A protein surface that mixes oily and charged side chains poses an awkward chemical problem. A binder gains by shielding the oily groups from water, but pays for any charge it buries without a partner. The site here, on dihydrofolate reductase from Halobacteria, is such a mixture, spread over helices and loops.

The target sequence is: MSGRDSARPRVVLVAAVAENGVIGVDGGMPWHYPADLRHFKETTTGHPVVMGRTTYESIVADLGGPLPDRTNVVLSTRDLDLPEGAVLADSLDRALERAREAPGGDTVYVVGGETVYEQFLDRADALVLTEVPESPEGDTHFPAFDAEMWREVERREAGELAFVTYERR

The starting design is a three-helix minibinder of 68 residues: MPLSDEERRARNHAWAERLIARIERYKASGDYRPAMRLVFAAFMLADPDDHDIVERLYRLIREVEAAQ

Every structure and binding effect below is computed, so treat each as a plausible guess rather than a measurement. Each design mutates the parent sequence, meaning the best one so far.

Q: The binder's Leu45, on helix 2, rests on the target's Pro68 and makes a backbone hydrogen bond to Lys41. Is L45I predicted to hurt or help binding?

A: It helps greatly in the prediction, and joins the parent sequence. Ile45 keeps both contacts and also reaches the target's Leu63. Branching closer to the backbone probably fits this oily patch better.

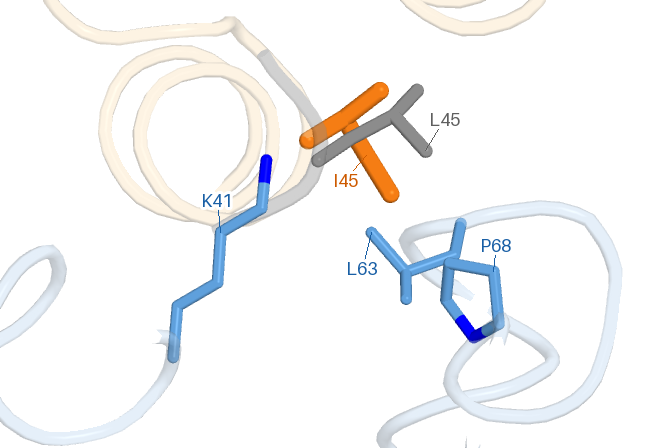
L45I beside Lys41, Leu63 and Pro68, with the old side chain in gray, the new one in orange and target residues in blue. These views use one predicted model apiece and draw its polar contacts as dashes; a bond that most other predictions lack is treated as absent in the text.

Q: The binder's Arg11, on helix 1, forms a salt bridge with the target's Asp69. True or false: R11E would cost some binding.

A: True, a large loss is predicted, and the binder can no longer be placed reliably. Glutamate replaces an attractive charge pair with a likely repulsion. The parent sequence stays.

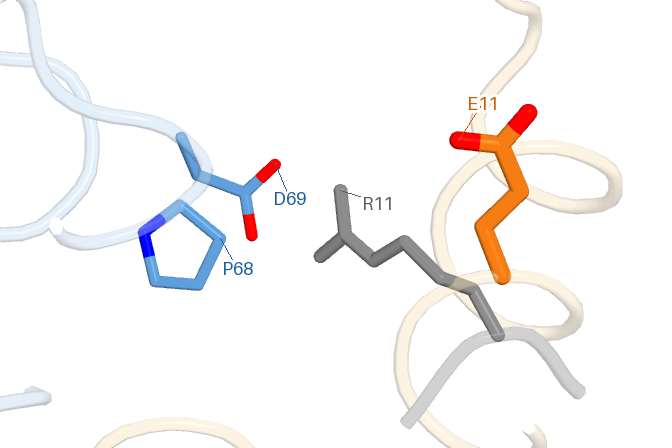
R11E near the target's Pro68 and Asp69.

Q: R11N removes the same bridging arginine, while Y58L replaces a helix 3 ring lying against the target's Pro34. Does binding go down?

A: Yes, predicted binding falls steeply, with no trustworthy arrangement of the complex, and both are dropped. Losing the salt bridge could explain both results at position 11, although Y58L may share the blame here.

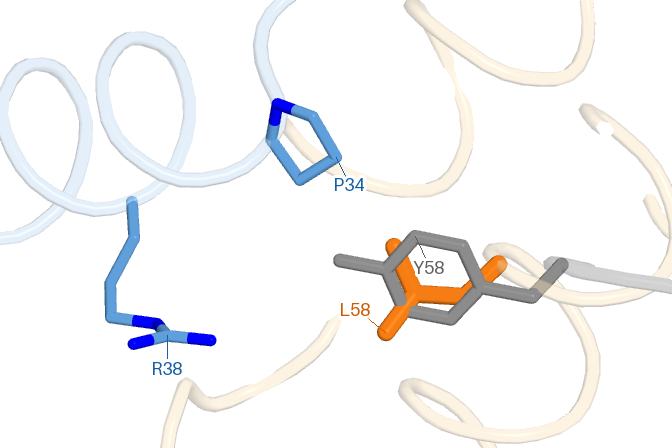
Y58L near the target's Pro34 and Arg38.

Q: The binder's Arg22, on helix 1, hydrogen bonds to the target's backbone at Ala61 and Asp62. Its Arg37, on helix 2, forms a salt bridge with that aspartate. Does R22H with R37N sacrifice binding strength?

A: Yes, much of the predicted strength goes, so neither is kept. His22 has no lasting contact and Asn37 only grazes Asp62. Both replacements seem to lack the reach and positive charge that suit this acidic spot.

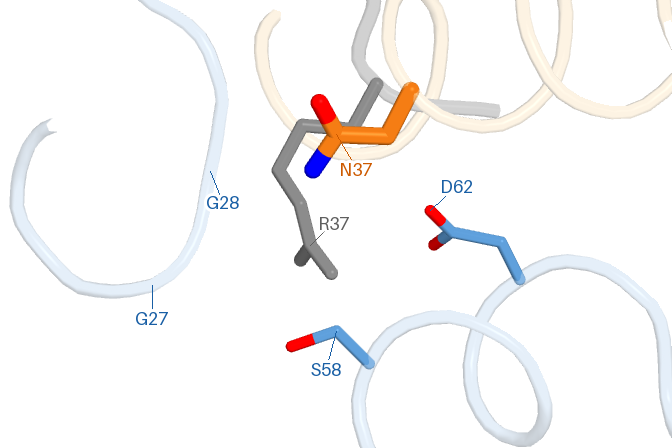
R37N with the target's Gly27, Gly28, Ser58 and Asp62.

Q: The binder's Glu65, on helix 3, makes no consistent contact with the target. Is it true that E65Y would leave binding unaffected?

A: No, binding is predicted to drop, and the mutation is set aside. Tyr65 finds no steady partner either, so the contacts do not explain the loss.

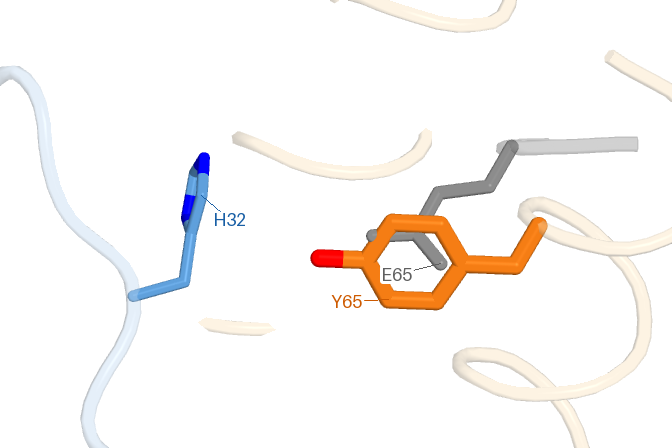
E65Y shown with the target's His32.

Q: F40V shrinks a helix 2 side chain that touches the target's Trp31, His32 and Leu37, and E65K reverses the charge of the binder's unpartnered Glu65. Is binding up, down or flat?

A: Up, as modelled, and both enter the parent sequence. Val40 sits against His32, Pro34 and Leu37, while the binder's Phe43 gains the target's Arg38 and its Met44 gains Leu63. A smaller side chain may let helix 2 settle differently, but Lys65 could also contribute.

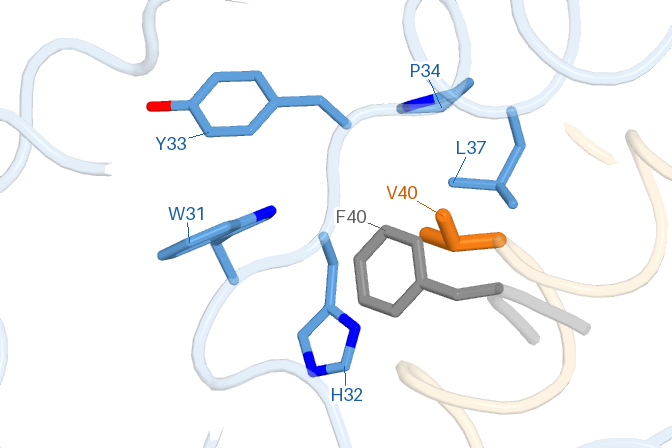
F40V among the target's Trp31, His32, Tyr33, Pro34 and Leu37.

Q: On the binder's helix 2, Ala41 brushes the target's Asp62 and Leu63, and Phe43 lies against Pro34 and Arg38. Does A41F with F43M hurt or help?

A: It hurts predicted binding badly, leaving no dependable docking, and the pair is discarded. A ring may be too bulky for alanine's space, and flexible methionine may be a poor substitute for a flat ring. This design cannot separate the two.

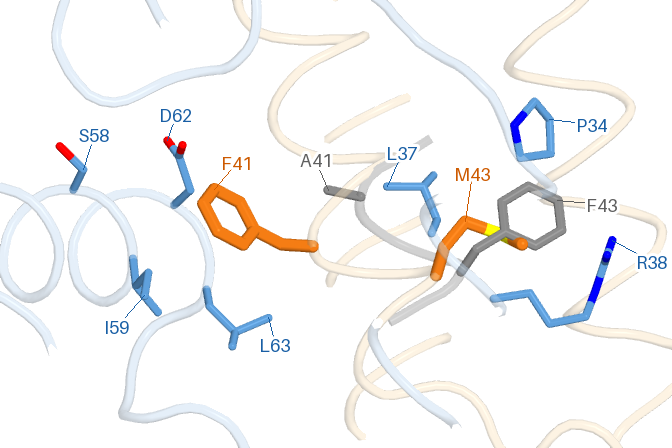
F43M and A41F with target residues including Pro34, Arg38, Asp62 and Leu63.

Q: The binder's Leu19, on helix 1, touches the target's Leu63, and its Phe43 still covers Pro34 and Arg38. True or false: L19K with F43I would cost binding.

A: True, the computed loss is large and the binder's placement becomes uncertain. Lysine brings charge to an oily contact and isoleucine removes an aromatic face, so either could be responsible. Neither carries forward.

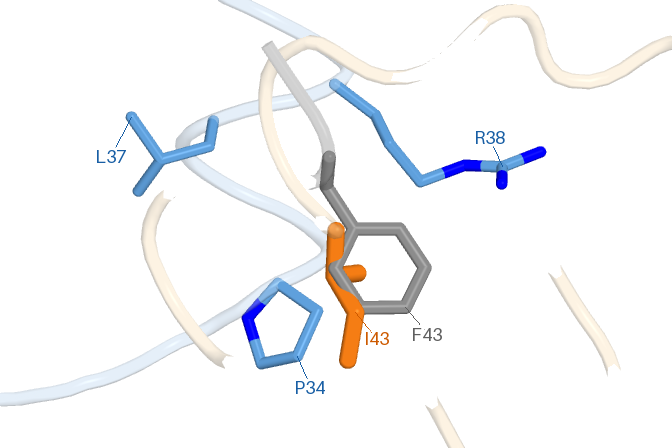
F43I laid onto the parent's pose, beside the target's Pro34, Leu37 and Arg38.

Q: R22N shortens the binder's hydrogen bond donor to the target's Ala61 and Asp62. D47W replaces a loop aspartate that forms a salt bridge with the target's Lys41. Does binding go down?

A: Yes, it is predicted to go far down, and the parent sequence stands. Asn22 loses hold of the target and Trp47 only skims Lys41. The binder's Phe43 and Met44 also lose some packing. Its Arg8 gains a salt bridge to Asp69 and its Ala41 packs closer, apparently too little to replace what is lost.

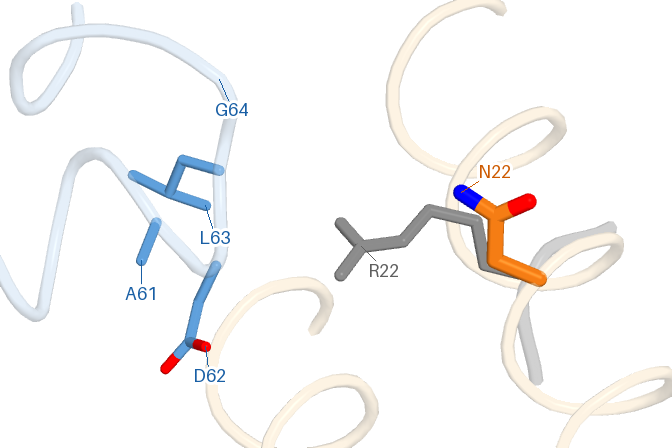
R22N beside the target's Ala61, Asp62, Leu63 and Gly64.

Q: The binder's Ile61, on helix 3, only just reaches the target's Pro34. Does I61T sacrifice binding strength?

A: Yes, a great deal in the prediction, so isoleucine stays. Thr61 makes a faint contact with His32 instead. Helix 2 contacts shift too: Ala41 packs closer, Phe43 trades the target's Arg38 for Leu37, and Met44 loses Leu63. Hydrophobic bulk at position 61 may support the neighboring interface.

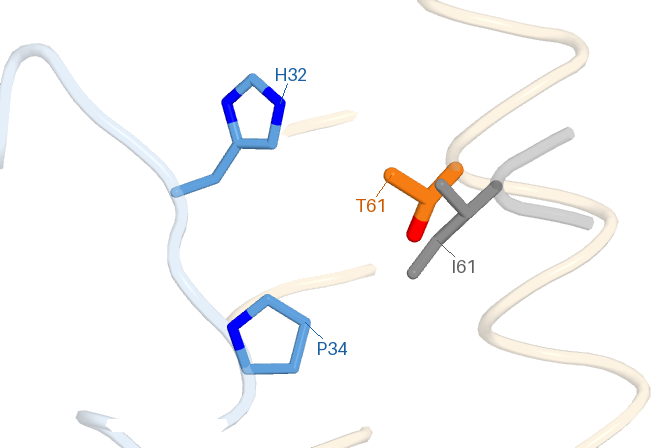
I61T near the target's His32 and Pro34.

Q: F43Y adds just a hydroxyl to the binder's ring over the target's Pro34 and Arg38. Is it true that binding would be unaffected?

A: No, predicted binding drops sharply, and phenylalanine is retained. Tyr43 touches Pro34 and Leu37 but not Arg38. Although the binder's Ala41 packs closer, its Leu19 loses Leu63, its Met44 loses Leu37, and its Arg22 loses the bond to Ala61. Accommodating the hydroxyl probably nudges the whole binder.

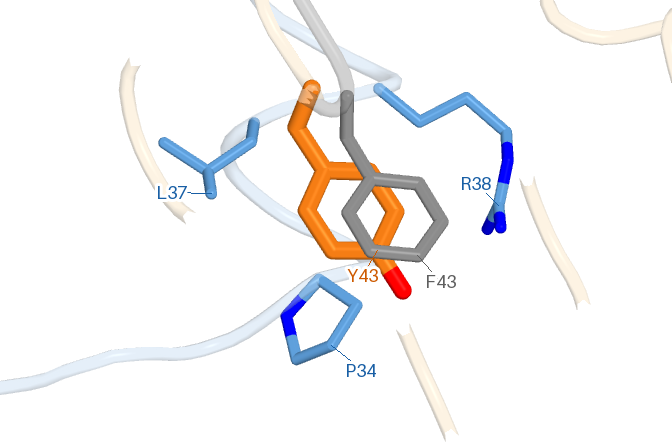
F43Y with the target's Pro34, Leu37 and Arg38.

Q: F43D swaps that same ring for an acid. A46E adds another acid in the binder's loop, where Ala46 makes a backbone hydrogen bond to the target's Lys41. Up, down or flat?

A: Far down in the prediction, with no convincing bound arrangement, so both are dropped. Despite the target's positive charges nearby, aspartate is unlikely to replace a ring's packing on proline. The part played by Glu46 is unclear.

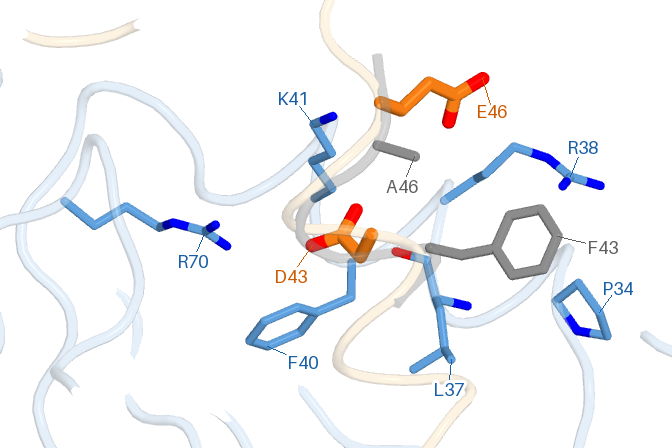
F43D and A46E with target residues including Pro34, Arg38, Lys41 and Arg70.

Q: On helix 2, the binder's Arg37 pairs with the target's Asp62, and Met44 nestles among the target's Leu37, Phe40 and Leu63. Does R37N with M44K hurt or help?

A: It hurts predicted binding severely and is not kept. No reliable complex emerges. The earlier design containing R37N still docked, which casts suspicion on burying lysine among oily residues, though the missing salt bridge may matter too.

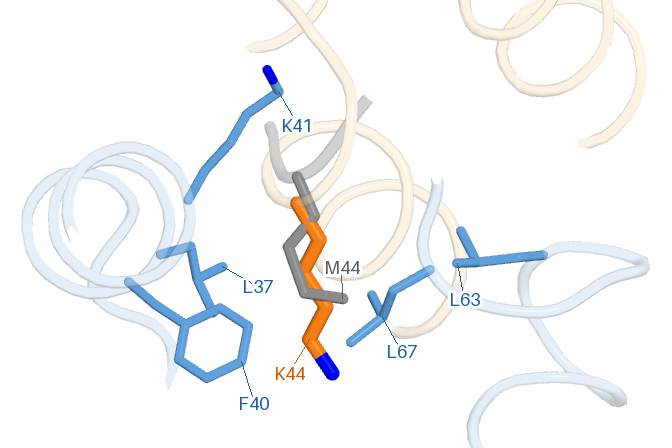
M44K among the target's Leu37, Phe40, Lys41, Leu63 and Leu67.

Q: Also on helix 2, the binder's Met36 leans on the target's His32, and Ala41 lightly touches Asp62 and Leu63. True or false: M36H with A41M would cost binding.

A: True, modelled binding is lower, and the parent sequence is unchanged. His36 keeps the His32 contact and Met41 presses on Asp62 and Leu63. However, the binder's Met44 loses Leu63 and its Asp47 loses the Lys41 salt bridge. Added bulk may make one contact at the expense of others.

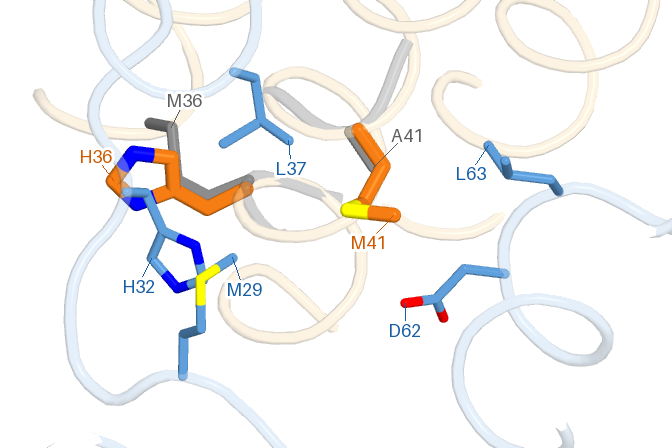
A41M and M36H with the target's Met29, His32, Leu37, Asp62 and Leu63.

Q: M44R changes the binder's methionine in the target's oily cluster, and I45L restores the original leucine where Ile45 meets the target's Leu63 and Pro68. Does binding go down?

A: Yes, predicted binding plunges, the docking becomes unreliable, and neither is adopted. Leucine is already the poorer option at position 45, but the starting design docks with it. A bulky charge at position 44 therefore probably adds damage of its own.

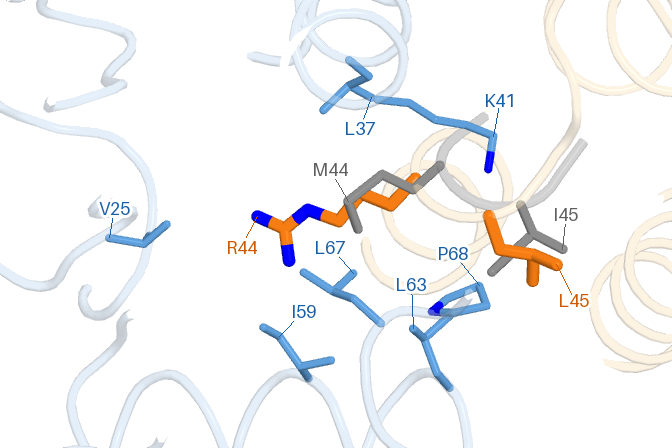
M44R and I45L with target residues including Leu37, Lys41, Leu63 and Pro68.

Q: Asp47, in the binder's loop, pairs with the target's Lys41. Does D47S alone sacrifice binding strength?

A: Yes, predicted strength falls, so aspartate stays. Ser47 hardly reaches Lys41, and the binder's Met44 slips off Leu63. A short, neutral side chain presumably cannot stand in for the salt bridge.

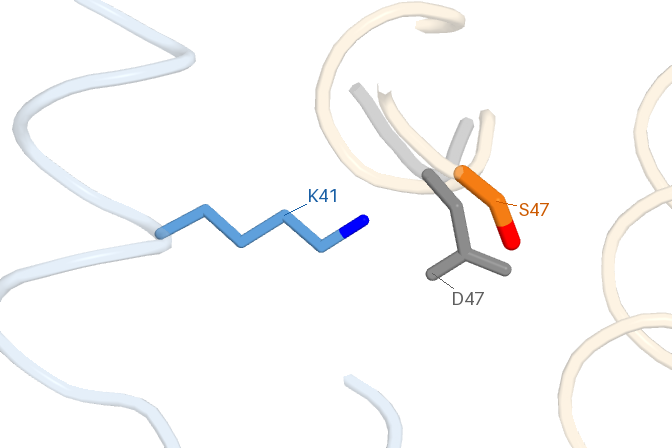
D47S beside the target's Lys41.

Q: The binder's Val40 sits on the target's His32, Pro34 and Leu37, while its Ile61 grazes Pro34. After V40L and I61F, is binding up, down or flat?

A: Up, by prediction, and both join the parent sequence. Leu40 keeps valine's partners, and Phe61 lies against both His32 and Pro34. Elsewhere, the binder's Trp15 gains the target's Gly65, Tyr58 gains Arg38, and Met44 adds a backbone hydrogen bond to Arg70 while losing Leu63. The hydrogen bonds from Arg22 to Ala61 and from Ala46 to Lys41 disappear. Fuller coverage around Pro34 is a plausible reason for the gain, though neither mutation is tested alone.

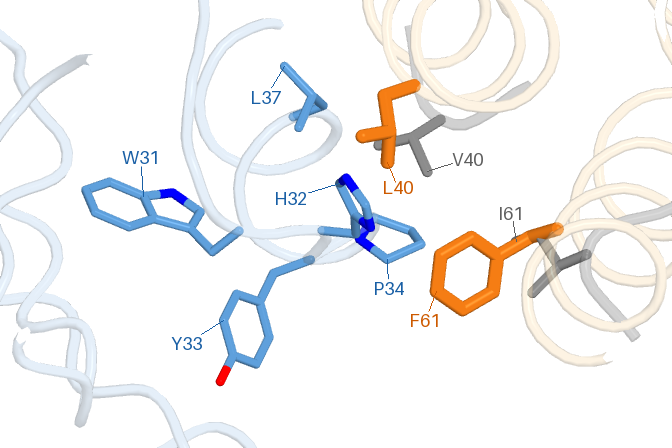
V40L and I61F with the target's Trp31, His32, Tyr33, Pro34 and Leu37.

Q: S29G alters a helix 1 serine with no stable target contact, and D47E lengthens the binder's acid opposite the target's Lys41. Does the pair hurt or help?

A: Neither: predicted binding is about the same, and the parent sequence stays. Gly29 also has no steady partner. Glu47 keeps the salt bridge but comes near the target's negative Asp69, so charge seems to matter more here than exact length.

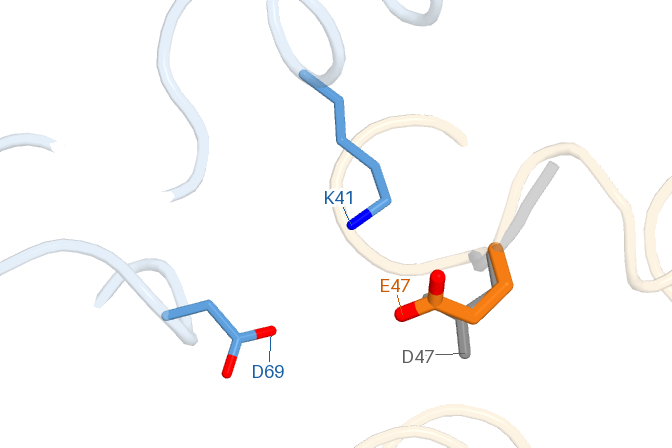
D47E with the target's Lys41 and Asp69.

The best design overall carries F40L, L45I, I61F and E65K relative to the start. It is predicted to bind far better than the starting design, with a confidently modelled interface.

Its sequence is: MPLSDEERRARNHAWAERLIARIERYKASGDYRPAMRLVLAAFMIADPDDHDIVERLYRLFREVKAAQ

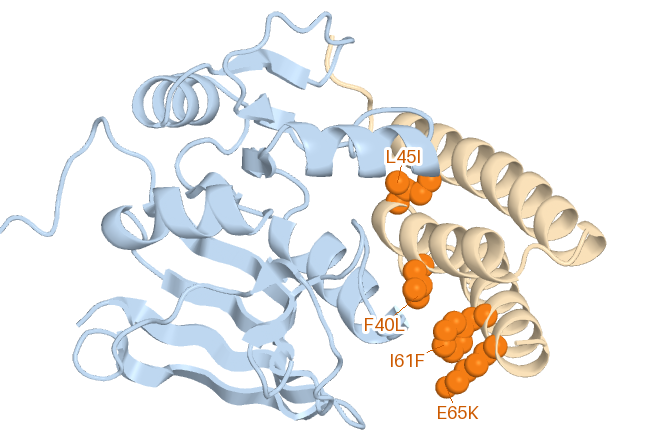
The final complex, with the target in pale blue, the binder in pale orange and the side chains that differ from the start as orange spheres.

For this target, the predictions favor a closely fitted hydrophobic center. The binder's Leu40, Phe43, Tyr58 and Phe61 surround the target's Pro34, with Met36 on nearby His32. Its Met44 reaches the target's Leu37, Phe40 and Leu67, while Trp15, Leu19 and Ile45 cover the patch around Leu63 and Pro68. Single mutations give the clearest preferences: isoleucine over leucine at 45, phenylalanine over tyrosine at 43, and a hydrophobic residue over threonine at 61. Support for an aliphatic side chain at 40 and a ring at 61 comes only from paired mutations.

Around that center, the predictions favor complementary charges: the binder's Arg11 for the target's Asp69, Arg22 and Arg37 for the backbone and side chain of Asp62, and an acid at 47 for Lys41. They argue against removing or reversing those charges. With the caution that paired mutations require, they also argue against bulk at binder position 41 and charge at the oily positions 19, 43 and 44.